# Mutating a nanobody against a steroid delta-isomerase

The nanobody covers a largely hydrophobic surface of the steroid delta-isomerase from Nocardioides. Aromatic and aliphatic side chains from helices and strands make up much of the site, with an aspartate and several polar groups among them. CDR3 supplies most of the contact, helped by CDR1 and CDR2.

Target sequence: MGASRETILETIQKYVDLVATGSSADVVALYADGATLEDPVGSDVLTTREQIASFYGTLDGLEQSGRLLFARVAGNEAAFSFELATKAGDQTFTLAPIDVMTFDDDGRITSMRAFWSGEDMAVS

Starting nanobody: QVQLVESGGGLVQAGGSLRLSCAASGSTFRIVLMGWYRQAPGKQREVVATSTSNGVTDYADSVKGRFTISRDNDKNTVDLQMNNLKPEDTADYYCRAVKWTSSINLLEYWGQGTQVTVSS

Predicted complex (target, then binder):
Amino acid sequence: MGASRETILETIQKYVDLVATGSSADVVALYADGATLEDPVGSDVLTTREQIASFYGTLDGLEQSGRLLFARVAGNEAAFSFELATKAGDQTFTLAPIDVMTFDDDGRITSMRAFWSGEDMAVS
Amino acid sequence: QVQLVESGGGLVQAGGSLRLSCAASGSTFRIVLMGWYRQAPGKQREVVATSTSNGVTDYADSVKGRFTISRDNDKNTVDLQMNNLKPEDTADYYCRAVKWTSSINLLEYWGQGTQVTVSS
């Protein structure tokens, strides 16, 4: 018994909105207990709620905007991309990673892996 | 954490040249932009030149053709060759680095600055 496709898509859109303009605590609340986070893929995997909270806590000081570009759902898993624009000084830094997530039966995130590198960044 | 150390400032006569250097140390992986900024007394800090990790450069109009930014990704350095210096180039020059710390976050780092004085 897994989360519905609709629930997973709603969680993805909520994640994007909260990362861009919400509080870090609200992002962390989307994660299940025991979830893992790897961002970018190839870096240390975060395995505790405290590590995940610290990871998202950096958002609370940023001026950002975001939009979902696409999502694909398969069973309890999804891959999606969203564009996140962050202002720093007189420049805007834009990245559109591809995130791969897994979900529990309640639609909470059980793992997140973000695919990106420095070559994917745009500056304007 | 990234630490930036500038060098190469000093006193030079108008028409002369200086080369500034900035070295980044610490957690330098994923520094995606390095650049030089300057601030004259009583003025706002302004961009001079920037270089991205994939080689895109940009220059303030006031320095185009006179200044050249170069970046060495292996050494994590960014240099500013300043030719045909003018008294209006007198300022404190600061190195800046921008690092993606994750897909959702970036940090800015600034050096302590190096003084350039161009005498007439």
């Amino acid at each position: 018994m897994g989360a519905s496709r609709e629930t997973i898509l709603e969680t993805i859109q909520k994640y994007v909105d909260l990362v861009a303009t919400g509080s870090s605590a609200d992002v962390v609340a989307l994660y299940a207990d025991g979830a893992t986070l790897e961002d970018p893929v190839g870096s240390d995997v975060l395995t505790t709620r405290e590590q995940i909270a610290s990871f998202y806590g950096t958002l609370d000081g940023l001026e950002q905007s975001g939009r979902l570009l696409f999502a694909r759902v398969a069973g309890n898993e999804a891959a999606f991309s969203f564009e996140l624009a962050t202002k720093a000084g007189d420049q805007t830094f834009t990245l559109a990673p591809i995130d791969v997530m897994t979900f529990d039966d309640d639609g909470r995130i059980t793992s997140m892996r973000a695919f990106w590198s420095g070559e994917d960044m745009a500056v304007s | 954490q990234v630490q930036l150390v500038e060098s190469g400032g000093g006193l030079v006569q108008a028409g002369g040249s200086l080369r500034l250097s900035c070295a980044a140390s610490g957690s330098t992986f994923r520094i995606v932009l390095m650049g030089w900024y300057r601030q004259a007394p009583g003025k706002q800090r302004e961009v001079v030149a920037t270089s991205t990790s994939n080689g895109v450069t940009d220059y303030a109009d006031s320095v185009k053709g006179r200044f050249t930014i170069s970046r060495d990704n292996d050494k994590n350095t960014v240099d500013l060759q300043m030719n045909n210096l003018k008294p209006e180039d007198t300022a404190d020059y600061y190195c800046r680095a921008v690092k993606w710390t994750s897909s959702i976050n970036l940090l800015e780092y600034w050096g302590q600055g190096t003084q350039v004085t161009v005498s007439s």

All structures and binding effects here come from computation, not measurement. Numbering runs sequentially along each chain rather than following an antibody scheme. Each mutation is made in the working design, the best binder so far.

## 1. S102R

Binder S102, in CDR3, rests against helical F55 of the target. The predicted binding call for S102R is a large loss. Arginine reaches target V19, Y56 and F82, hydrogen-bonds to Y15 and forms salt bridges with D39 and D99. The pose shifts, however: binder F29 gains contacts, while R96 loses its hydrogen bonds and L33 leaves target F93. Accommodating the long, charged side chain probably costs more than it returns.

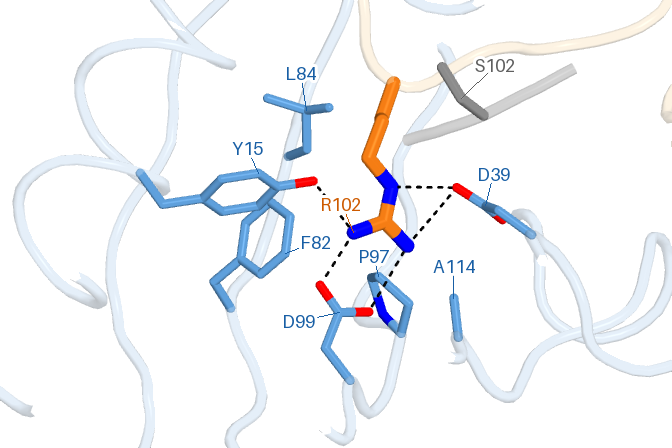
S102R near target Y15, D39 and D99, with the old binder overlaid on the new pose, the old side chain gray, the new one orange and target residues blue. The close-ups each come from a single predicted structure, whose polar contacts are dashed; the discussion ignores those that don't recur across predictions.

## 2. S103N

Binder S103 hydrogen-bonds to target D39 through both backbone and side chain, and touches P97 and W116. For the S103N variant, predicted affinity falls sharply. Asparagine adds a bond to target D99 and contact with A114, but loses the side-chain bond to D39. The small hydroxyl seems better matched to that carboxylate.

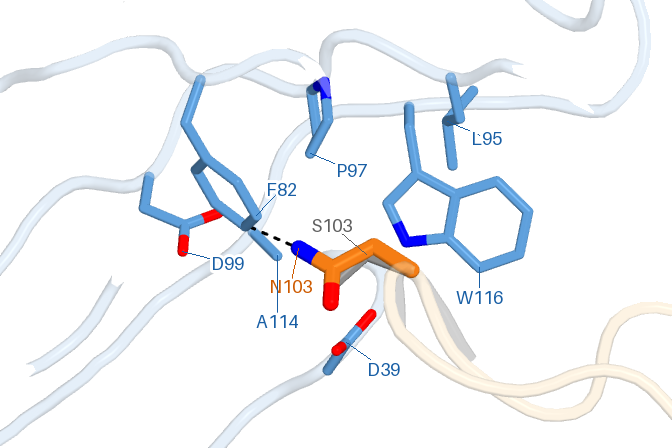
S103N among target D39, D99, A114 and W116.

## 3. R96E

Binder R96, in CDR3, hydrogen-bonds to target Q91 and the backbone of A88. My read on the modelled R96E is a probable loss in affinity. Glutamate only grazes Q91, likely because it is shorter and cannot donate hydrogen bonds as arginine does.

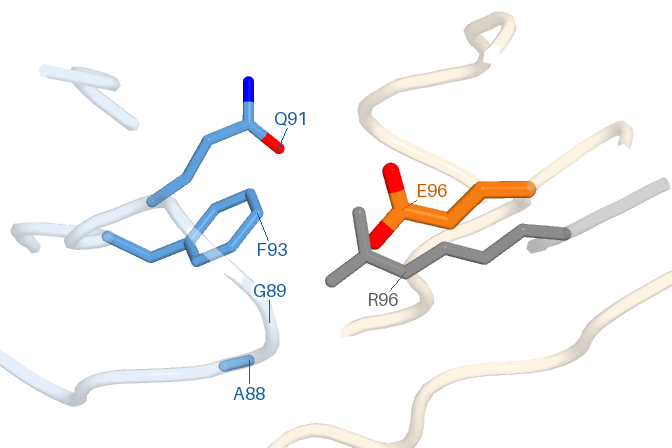
R96E beside target A88, G89 and Q91.

## 4. R30Y

Binder R30, in CDR1, lies against target P40 and W116. Computed binding with R30Y improves, and the mutation joins the working design. Tyrosine keeps both contacts and adds target S117. A rigid ring may suit the proline and tryptophan better than a flexible, charged chain.

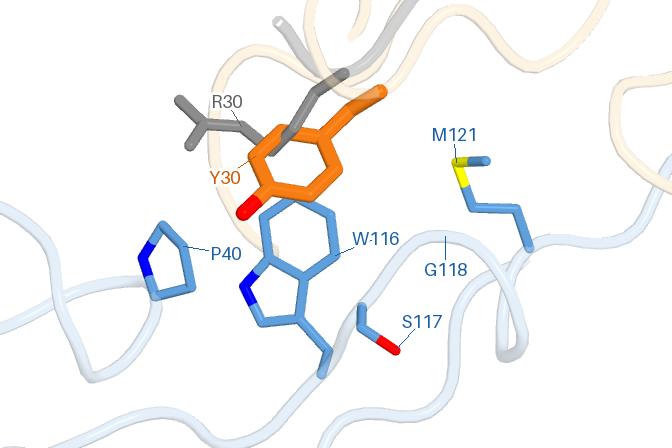
R30Y with target P40, W116 and S117.

## 5. L33M

Binder L33, in CDR1, currently contacts target F93 and V123. The L33M variant is expected to bind more weakly than the working design. Methionine retains only F93, suggesting that leucine's branched end fills this space better.

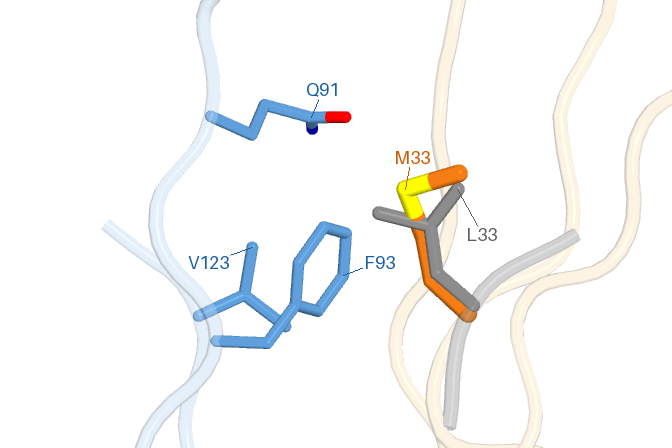
L33M near target Q91, F93 and V123.

## 6. R96K

This mutation keeps the charge of binder R96, the hydrogen-bond partner of target A88 and Q91. With R96K, modelled affinity falls. Lysine makes neither bond and scarcely reaches Q91, so positive charge alone appears insufficient.

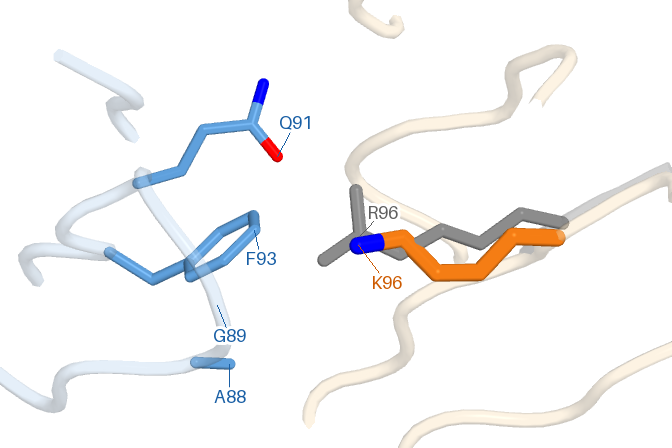
R96K beside target A88, G89 and Q91.

## 7. S102K

Lysine replaces binder S102 next to target F55. The computed call for S102K is a large loss of binding. Lysine bonds to target Y15, pairs with D39 and meets V19 and L84, while binder N105 loses its packing against target T58. As with arginine, the new partners may not repay the cost of burying a long, charged group.

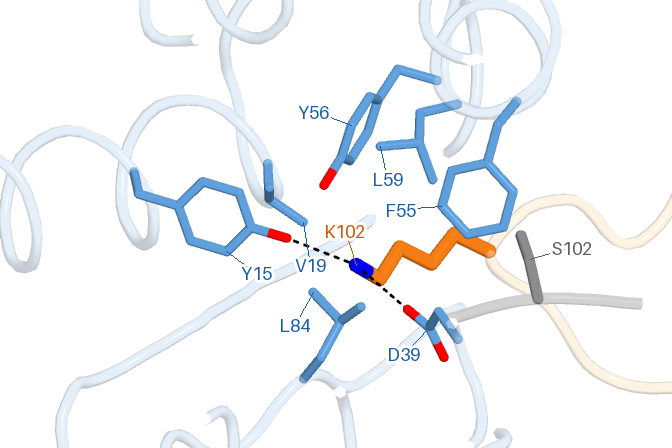
S102K near target Y15, V19, D39 and L84, with the old binder overlaid on the new pose.

## 8. L106Q

Binder L106, in CDR3, covers target strand residues T86 and F93. For the L106Q variant, predicted affinity drops far below that of the working design. Glutamine only brushes this patch. Binder W100 also loses target T94, and binder I104 loses its backbone bond to target Q64. Leucine's hydrophobic contact probably helps seat the surrounding loop.

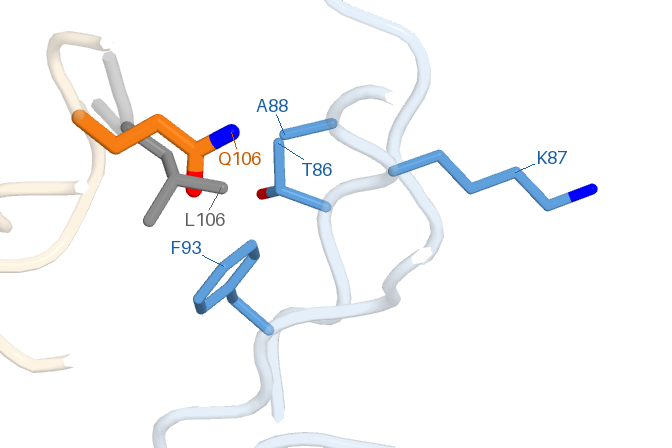
L106Q facing target T86, A88 and F93.

## 9. S102Y

Tyrosine takes the place of binder S102, which touches target F55. I read the prediction for S102Y as a probable loss in affinity. The ring keeps F55 and adds contact with target D39, without a hydrogen bond. Bulk seems unwelcome here even when uncharged.

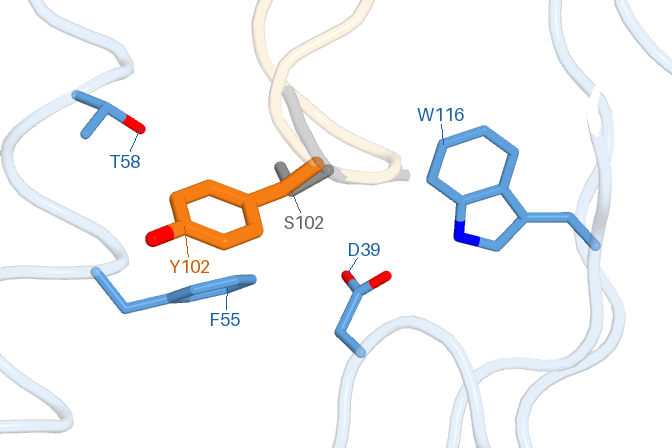
S102Y with target D39, F55 and T58.

## 10. L33I

Binder L33, against target F93 and V123, becomes its isomer. Predicted binding with L33I worsens. Like methionine, isoleucine keeps F93 and loses V123, which suggests that shape matters beyond hydrophobicity.

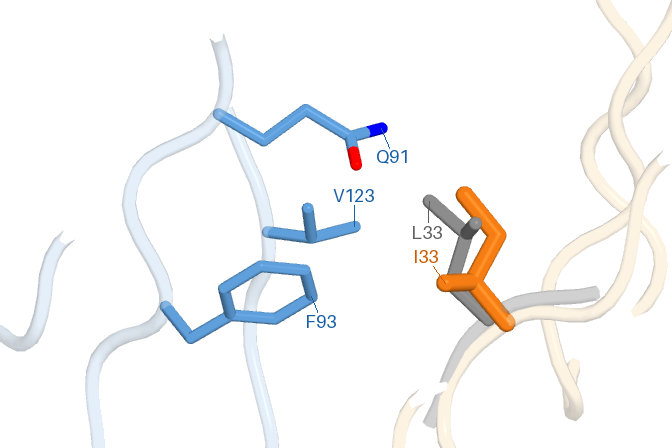
L33I near target Q91, F93 and V123.

## 11. R96S

Serine replaces binder R96, which bonds to target A88 and Q91. The R96S variant is predicted to show weaker binding than the working design. Serine makes no lasting contact with the target. All three replacements point to a need for arginine's reach and hydrogen-bond donors.

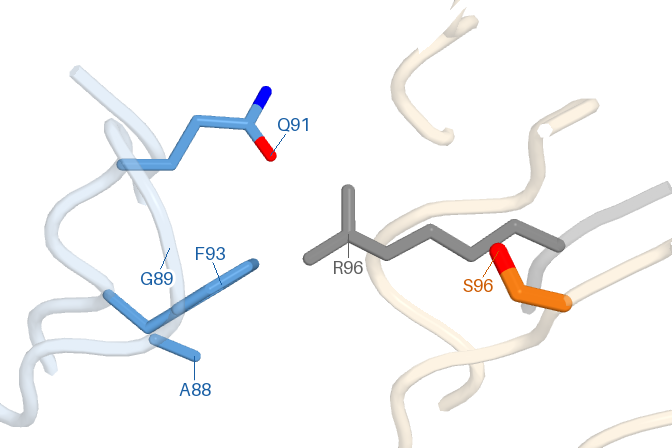
R96S beside target A88, G89 and Q91.

## 12. W100R

Binder W100, in CDR3, spans target F93, T94, L95, W116 and M121. With W100R, computed affinity rises, and the mutation is carried forward alongside R30Y. Arginine keeps only L95, W116 and M121. Binder Y30 also loses target P40, and binder I104 its backbone bond to target Q64. These contacts do not explain the gain.

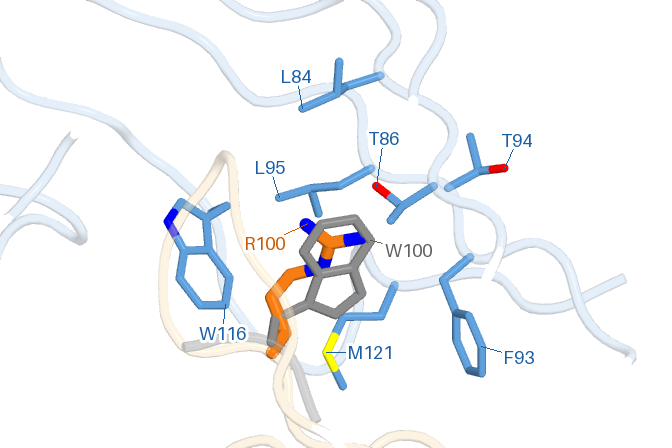
W100R among target F93, L95, W116 and M121.

## 13. Y30A

Binder Y30 now lies along target W116, S117 and G118. The modelled binding call for Y30A is a loss. Alanine reaches only W116, supporting the idea that the ring's broader coverage is useful.

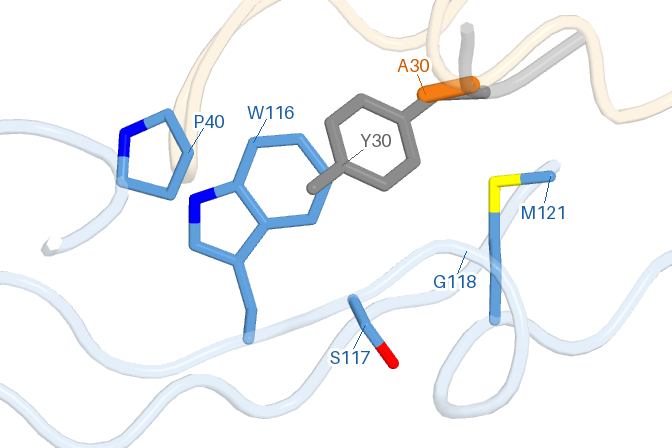
Y30A with target W116, S117 and G118.

## 14. V98L

Binder V98, in CDR3, sits against target F93. For the V98L variant, computed affinity falls steeply. Leucine keeps F93 and adds target A88, while binder L33 loses target Q91. The longer side chain may crowd its neighbours, though these modest changes hardly account for so large a loss.

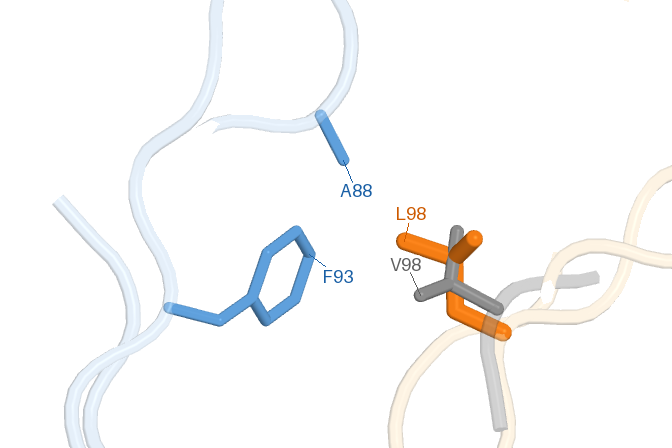
V98L facing target A88 and F93.

## 15. L33H

In this working design, binder L33 touches target Q91 and F93. My read on L33H, as modelled, is probably weaker affinity. Histidine hydrogen-bonds to Q91 and contacts target F93 and V123. Meanwhile, binder V32 loses F93, binder T52 loses V123, and binder Y30 trades target G118 for P40. The ring may gain its contacts at its neighbours' expense, again suggesting that leucine fits better.

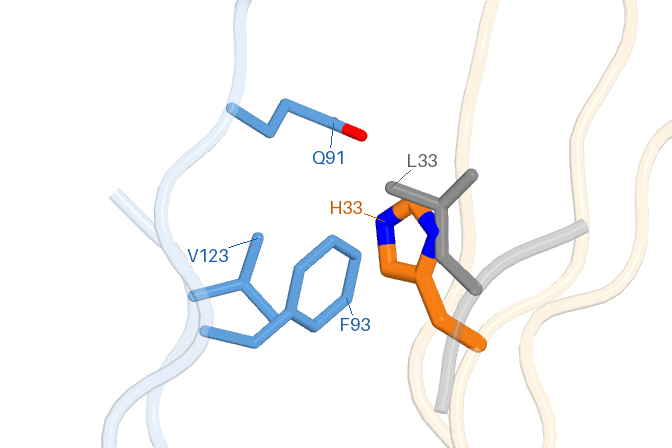
L33H near target Q91, F93 and V123.

## 16. T101Y

Binder T101, in CDR3, only skims target W116. Predicted binding with T101Y holds roughly level, and the working design keeps threonine. Tyrosine makes just glancing contact with target D39, P40 and W116, so this side chain probably contributes little.

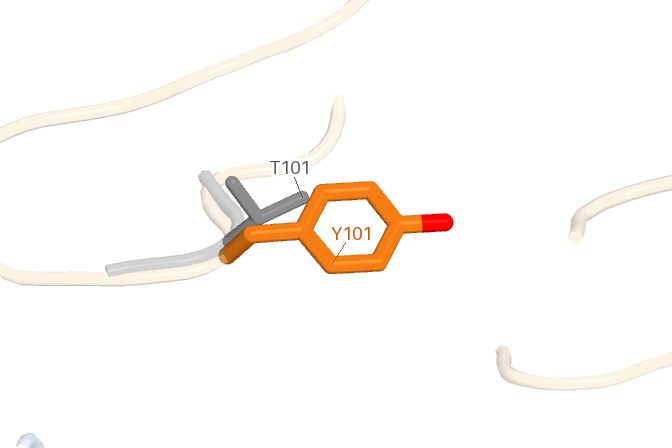
T101Y, with no target residue close enough to be drawn.

## 17. V32A

Binder V32, in CDR1, contacts target F93 and M121. The V32A variant is expected to bind more strongly than the working design, and the mutation is kept. Alanine touches the same residues, so the contacts leave the gain unexplained. A smaller side chain may simply fit with less strain.

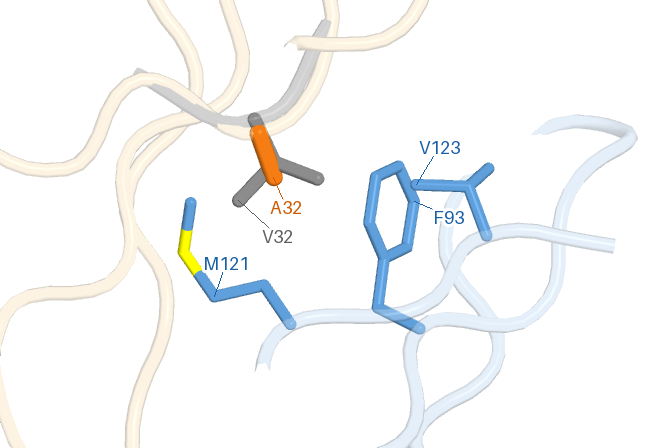
V32A beside target F93, M121 and V123.

## What this target wants

The best design combines R30Y, V32A and W100R, and its predicted binding is far better than that of the starting nanobody.

Final sequence: QVQLVESGGGLVQAGGSLRLSCAASGSTFYIALMGWYRQAPGKQREVVATSTSNGVTDYADSVKGRFTISRDNDKNTVDLQMNNLKPEDTADYYCRAVKRTSSINLLEYWGQGTQVTVSS

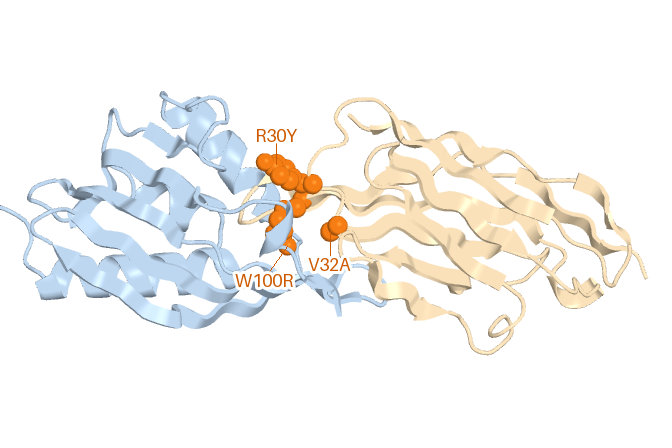
The whole final complex, with the target pale blue, the binder pale orange and the side chains from R30Y, V32A and W100R as orange spheres.

The predictions favor an interface carried by CDR3. Binder R96 supplies hydrogen bonds to target A88 and Q91, while binder V98 and L106 provide aliphatic cover for target F93. Small serines are preferred at binder positions 102 and 103, beside target F55 and D39. Binder I104 and N105 contact the target's helices and T52 in CDR2 meets target V123, but their preferences are untested.

In CDR1, the predictions favor tyrosine at 30 against target W116, alanine at 32 and leucine at 33. In CDR3, they also prefer arginine to tryptophan at 100, and position 101 accepts tyrosine without benefit.

They disfavor larger side chains at 98, 102 and 103, especially long cations at 102. They also count against a polar amide at 106 and every tested replacement of L33 or R96. Extra hydrogen bonds or salt bridges bring no predicted gain here when they displace contacts the binder already makes.